Designing a minibinder against a Komagataeibacter SMI1/KNR4 family protein

The target, an SMI1/KNR4 family protein from Komagataeibacter (possibly one domain of it): MEVCDEIITPSSKDIAYGGSILSQKPPPSYLFFSENYGYASIFTDEIFSIYPEFDRDMSSGDIAERTLLYRQQNAIKPTEIVLCQTDSAEIFVLDTTRVDARGEYPVLRKVGDESALHAPTFADFIIKL

The starting binder, 71 residues long: SIFDRVERVVEKAKRHGLSKSQQAKLLALALSAVVREGYSREEIIERAREIAERHGLDFEEVKRNFLRLIN

Computed backbone of the complex, before any changes:
Amino acid sequence: MEVCDEIITPSSKDIAYGGSILSQKPPPSYLFFSENYGYASIFTDEIFSIYPEFDRDMSSGDIAERTLLYRQQNAIKPTEIVLCQTDSAEIFVLDTTRVDARGEYPVLRKVGDESALHAPTFADFIIKL
Amino acid sequence: SIFDRVERVVEKAKRHGLSKSQQAKLLALALSAVVREGYSREEIIERAREIAERHGLDFEEVKRNFLRLIN
Repeated sequence: MEVCDEIITPSSKDIAYGGSILSQKPPPSYLFFSENYGYASIFTDEIFSIYPEFDRDMSSGDIAERTLLYRQQNAIKPTEIVLCQTDSAEIFVLDTTRVDARGEYPVLRKVGDESALHAPTFADFIIKL
Repeated sequence: SIFDRVERVVEKAKRHGLSKSQQAKLLALALSAVVREGYSREEIIERAREIAERHGLDFEEVKRNFLRLIN
């Protein structure tokens, strides 16, 4: 995949929209990532981001739209937020039923019906990539 | 080591054409993961200085963002 030509930083309105749609707060580490890097794919697998309203739909990389889609398909639980899907059908999610003292959620790795702890936070997930 | 993994995140950002400031911010994010490994803030900041110098990054920006992320 070609590197994005520009980094688009989401507005506070776009962040608030995502939170209201999902009924969960994205963790501080993810918000920092999204506010500073936009939608560029800097890893082999695209990490879903916060898209501006005009570019947001279920076929985009917008994290709220992707999470709603995966919940509708019963691929993830209503309490999970999808971060990315790999070419080998792995799905990585934030488990919002478990939060640490800093507001961070663990990352689960899902393959088919199996779900396992992959990283204790989004930042740990990033350094594993 | 975990700091090698952290530095690889910076190298990925550089390969993708991210600015020095963006690389510094991503370094700070990656360093926030190291706190869970039992390193002191001081140790992490020392290593952050070394990595920032190797990559020509603004160490004060890295430190500021790291401290913000772990507070």

The site on the target combines a helical stretch carrying the aromatic F32, F33 and Y37, a helix carrying A123, D124, I126 and I127, and loops bearing I42, F43, R102 and P120. The binder meets it mainly with helices 1 and 2, helped by helix 4. All structures and binding outcomes here are computed, and none has been tested by experiment. Each design is compared with the parent, the best design so far, which at first is the starting binder.

Does L26V, in the binder's helix 2, improve binding to the target?

Prediction: No, it makes binding worse. Leucine rests against the target's Y37, and its backbone hydrogen-bonds to that residue. Valine still touches Y37, but the hydrogen bond goes, and neighbouring contacts rearrange. A shorter side chain that branches close to the backbone probably fits less well here.

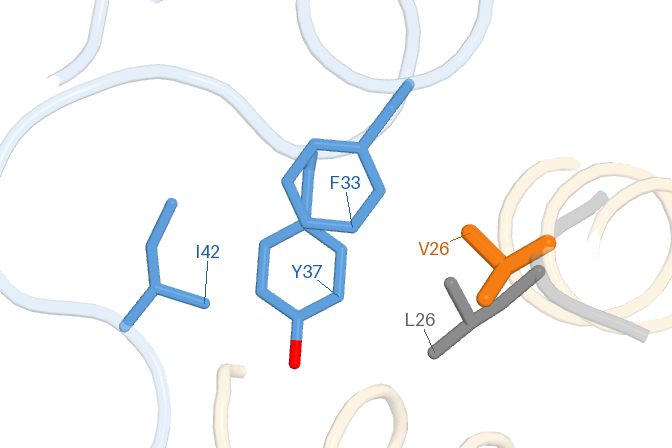
L26V near the target's F33, Y37 and I42, with the old side chain gray, the new one orange and target residues blue. The close-ups each come from a single predicted structure, whose polar contacts are dashed; the text follows the consensus of the predictions, so the two can differ.

Does A33L, further along helix 2, improve binding, or is it a liability?

Prediction: It's a serious liability. The alanine's methyl group sits against the target's A123 and D124. With leucine, no reliable bound arrangement emerges, which suggests that the helices approach too closely to admit a large side chain.

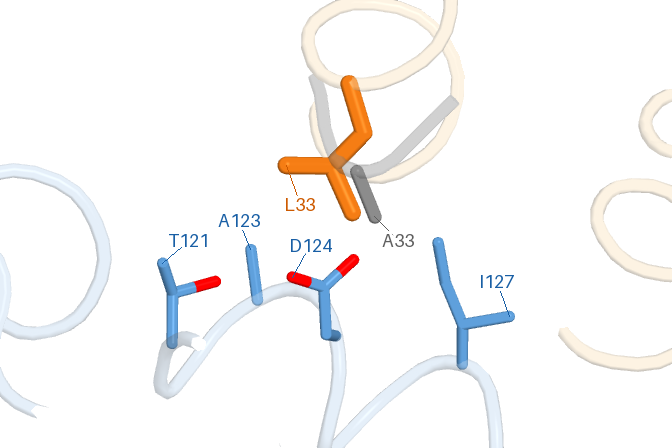
A33L beside the target's T121, A123, D124 and I127.

Is it correct to say that the L29P variant, also altered in helix 2, outperforms the parent in binding the target?

Prediction: Incorrect; it underperforms badly. The binder's L29 lies against the target's S29, F32 and F33. With proline the binder docks differently, and this position meets the target's Y37 and F43 instead. Proline has less nonpolar reach and lacks the backbone NH a helix needs, and either could contribute.

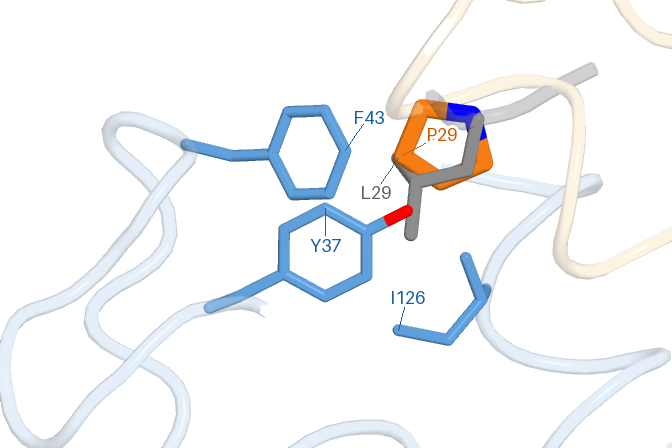
L29P with the target's Y37, F43 and I126, the old binder overlaid on the new pose.

Does L29S improve binding to the target?

Prediction: No, it makes binding much worse. No convincing complex is modelled. Serine is small and polar, so it presumably cannot replace leucine against the rings of the target's F32 and F33.

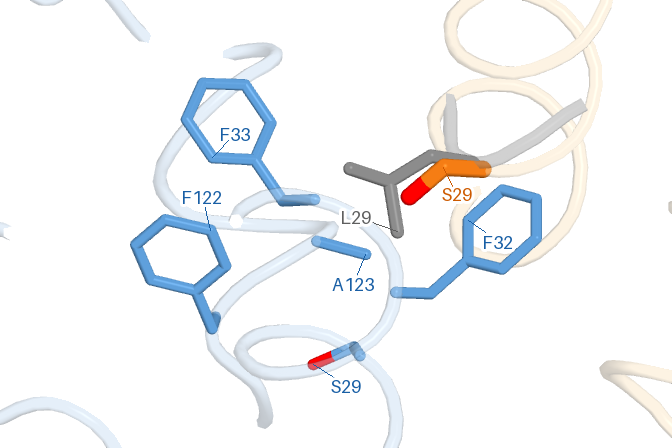
L29S near the target's S29, F32, F33, F122 and A123.

Does V9A, in helix 1, improve binding, or is it a liability?

Prediction: It's a major liability. Valine nestles against the target's I126 and I127, whereas alanine only grazes I127. The binder's L26 also loses its packing against the target's Y37. The isoleucines seem to need a nonpolar partner big enough to reach them.

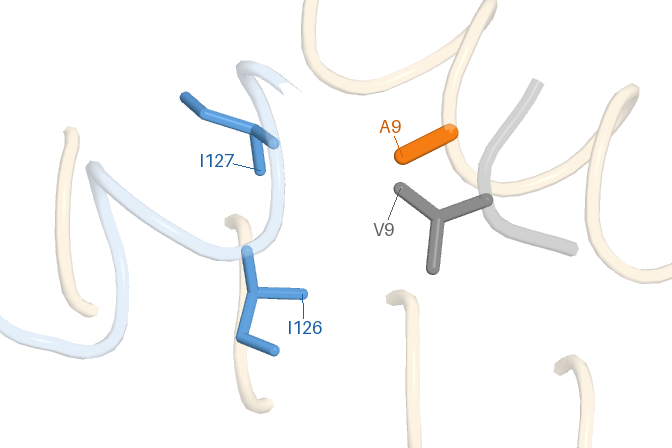
V9A opposite the target's I126 and I127.

Is it correct to say that the R5Y variant, changed one turn earlier in helix 1, outperforms the parent?

Prediction: Incorrect; it underperforms. Arginine only brushes the target's I127 and K128, and tyrosine only brushes I127. The ring finds no substantial packing, but such faint contacts do not explain the decline.

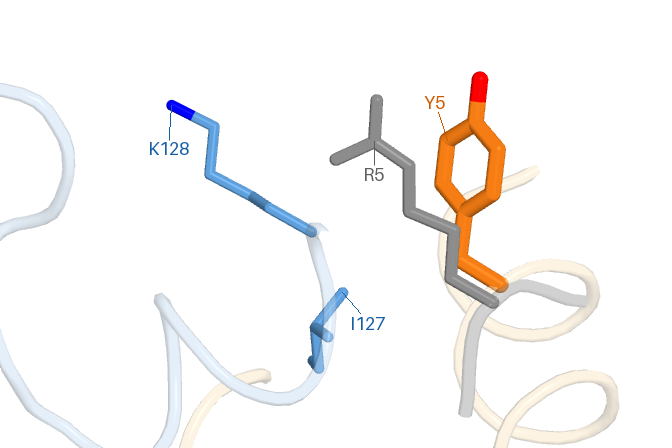
R5Y near the target's I127 and K128.

Does A33V improve binding to the target?

Prediction: No, it makes binding worse. Valine keeps alanine's contacts with the target's A123 and D124 and adds I127. However, the binder's V9 loses the target's I126, and its R36 loses D100 and P120. The added bulk may shift the binder, a milder version of the crowding suspected with leucine.

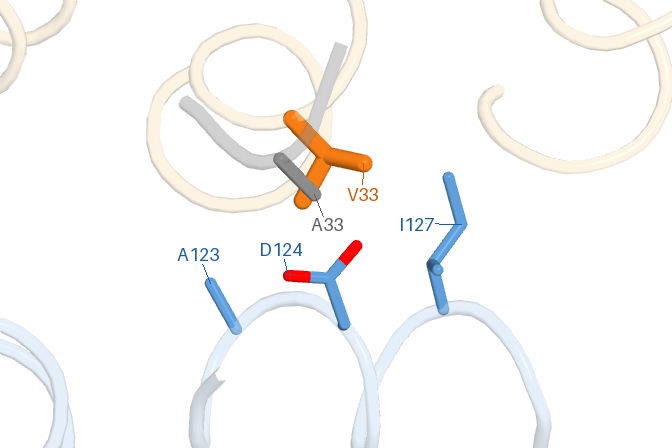
A33V against the target's A123, D124 and I127.

Does L29I improve binding, or is it a liability?

Prediction: It's a liability. Isoleucine holds on to the target's F32 and F33 and trades its S29 for A123. Staying large and nonpolar costs less than proline or serine does, but since leucine and isoleucine are isomers, shape appears to matter too.

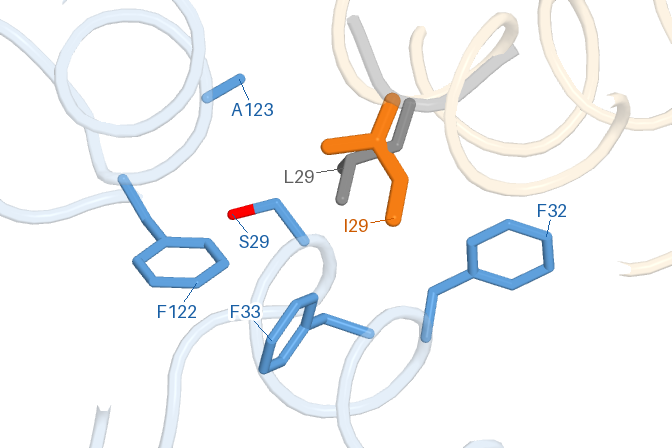
L29I among the target's S29, F32, F33, F122 and A123.

Is it correct to say that the A33G variant outperforms the parent?

Prediction: Incorrect; it falls far behind. Without the methyl group, the position hardly reaches the target's A123, D124 or I127, and glycine also tends to destabilize helices. With larger and smaller residues both faring worse, alanine looks well matched to the space.

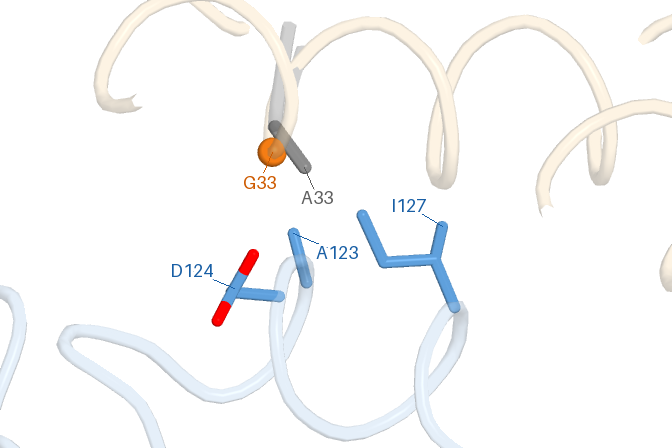
A33G facing the target's A123, D124 and I127.

Does Q22E, early in helix 2, improve binding to the target?

Prediction: No, it makes binding worse. The binder's backbone still hydrogen-bonds to the target's Y37, but glutamate gives up glutamine's packing on that residue, and gains elsewhere do not compensate. A negative charge may be less comfortable beside the ring than a neutral amide.

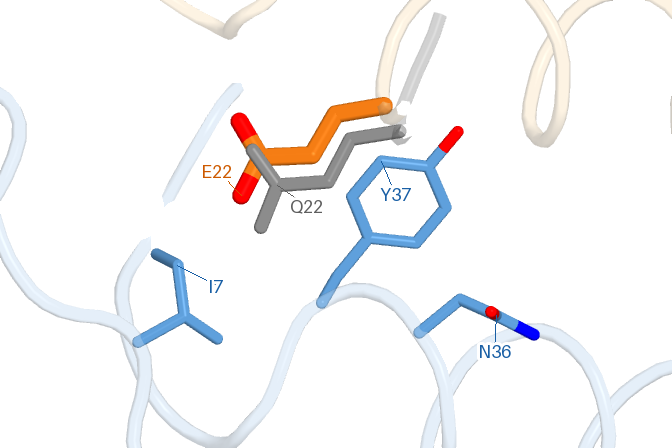
Q22E near the target's I7, N36 and Y37.

Does K25L, a turn further along helix 2, improve binding, or is it a liability?

Prediction: It's a liability. Lysine lies along the target's F32 and N36 and hydrogen-bonds to N36. Leucine preserves the packing but has no polar tip, so the missing hydrogen bond is a plausible cause.

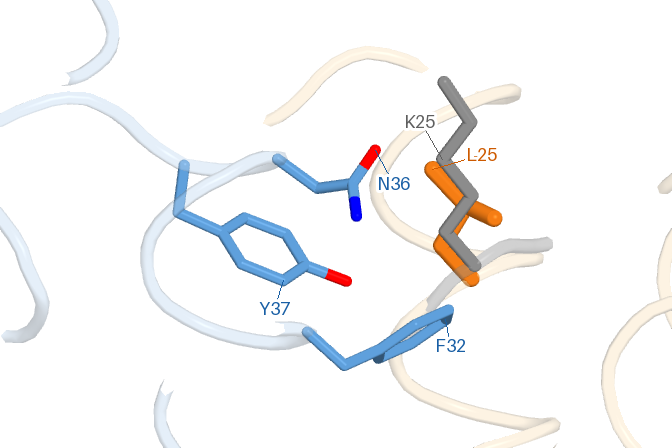
K25L beside the target's F32, N36 and Y37.

Is it correct to say that the R36S variant, altered late in helix 2, outperforms the parent?

Prediction: Correct; it outperforms the parent and takes its place. Arginine forms a salt bridge with the target's D100 and leans on P120, while serine only skims P120 and D124. The backbone of the binder's I70 also loses a hydrogen bond to the target's R102, but the binder's A33 now reaches I127. Removing a long side chain may let helix 2 settle more closely, outweighing the lost polar contacts.

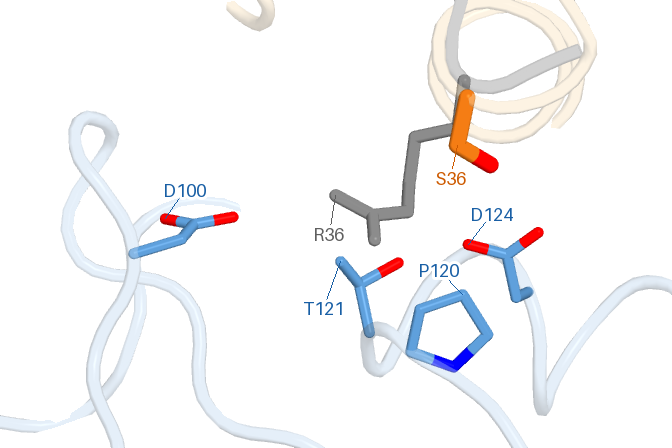
R36S near the target's D100, P120, T121 and D124.

Does L29E, made in this new parent, improve binding to the target?

Prediction: No, it makes binding much worse. The binder finds no dependable placement. Glutamate would put a charge against the target's F32 and F33, where shedding its water is probably too costly.

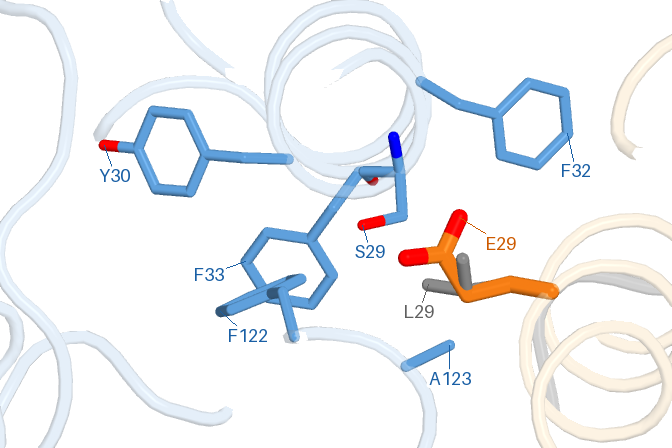
L29E near the target's S29, Y30, F32, F33, F122 and A123.

Does V34A, in helix 2, improve binding, or is it a liability?

Prediction: It improves binding, and this design, which keeps R36S, becomes the parent. Neither valine nor alanine makes a lasting contact with the target, though the binder's neighbouring V35 now meets the target's R102. The effect is probably indirect: alanine favors helices and may subtly adjust the binder's own packing.

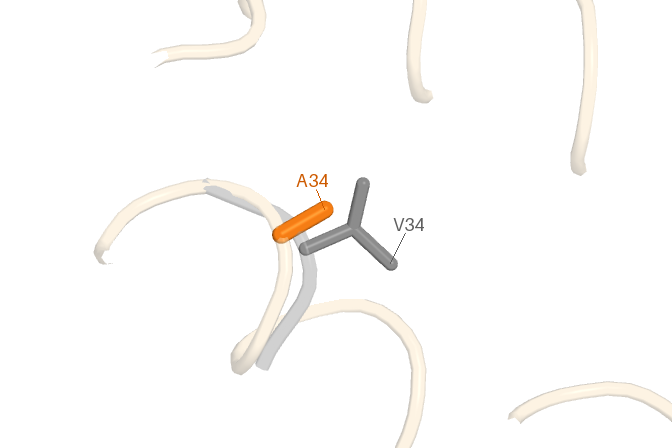
V34A, with no target residue close enough to be drawn.

Is it correct to say that the H16R variant, altered late in helix 1, outperforms the parent?

Prediction: Incorrect; performance is on par, and the parent stays. Both side chains lie against the target's I42, and arginine adds a hydrogen bond to its backbone. Such a bond may gain little if water already satisfies the same groups.

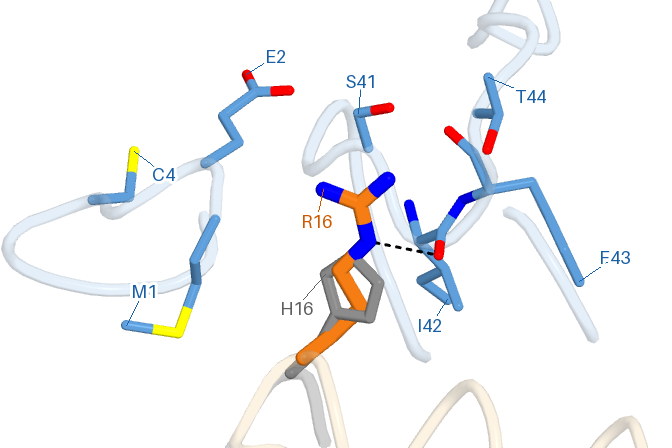
H16R near the target's S41, I42, F43 and T44 and its N-terminal residues.

Does S36R, which restores the original arginine, improve binding to the target?

Prediction: No, it makes binding much worse. In this parent, serine touches the target's P120 and hydrogen-bonds to D124. Arginine regains the D100 salt bridge, packs on P120 and T121, and brings back the bond from the binder's I70 to the target's R102. Yet the D124 bond disappears, as does the contact between the binder's V35 and R102. Serine thus comes out ahead with either residue at position 34, perhaps because it fits the space better.

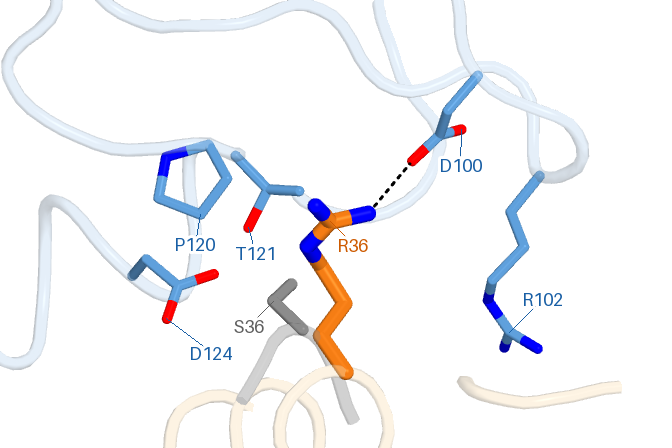
S36R near the target's D100, R102, P120, T121 and D124.

Does Q22H improve binding, or is it a liability?

Prediction: Neither; it's neutral, and the parent stays. Glutamine by now makes only slight contact with the target's Y37. Histidine packs against I7 and Y37, and the backbone hydrogen bond to Y37 returns. These added contacts do not explain why the outcome is unchanged.

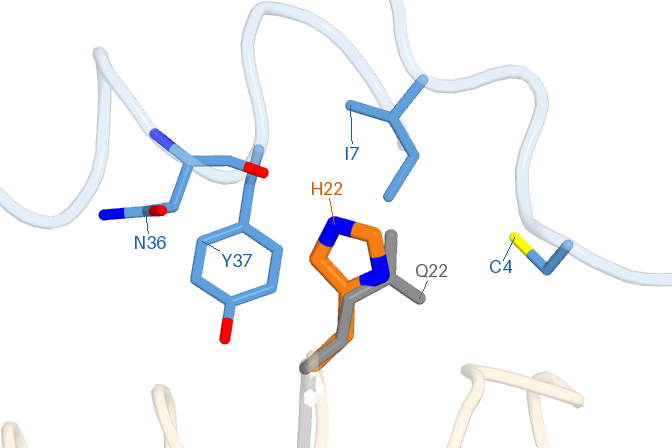
Q22H near the target's C4, I7, N36 and Y37.

The best design overall carries V34A and R36S. It is predicted to bind far better than the starting binder, with a confidently modelled interface.

Its sequence: SIFDRVERVVEKAKRHGLSKSQQAKLLALALSAAVSEGYSREEIIERAREIAERHGLDFEEVKRNFLRLIN

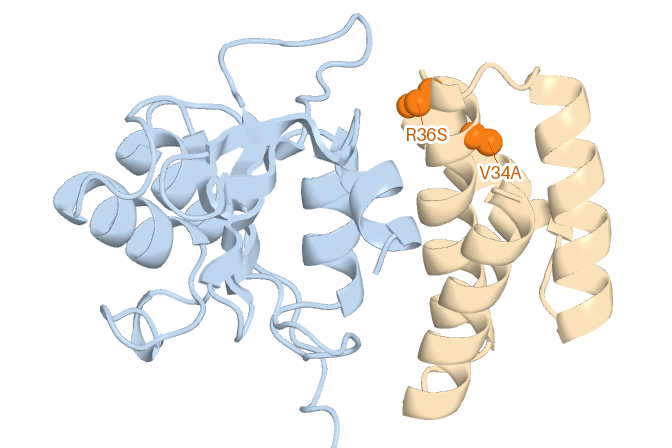
The final complex, with the target pale blue, the binder pale orange and the side chains that differ from the start as orange spheres.

What does this target want from a binder? The predictions favor a closely fitted nonpolar core: leucine at binder position 29 against the target's F32 and F33, valine at 9 against I126 and I127, and alanine at 33 against A123, D124 and I127. They disfavor proline, polar or charged residues and even isoleucine at 29, shrinking 9, and making 33 either larger or smaller.

Around that core, the predictions favor a small serine at binder position 36, near the target's P120 and D124, over a salt-bridging arginine, and alanine over valine at 34. The binder's R5, K25 and L26 fare better than the replacements tried. Position 16 accepts histidine or arginine, and 22 accepts glutamine or histidine, while glutamate there is disfavored. On this surface, predicted binding seems to follow fit more than added contacts.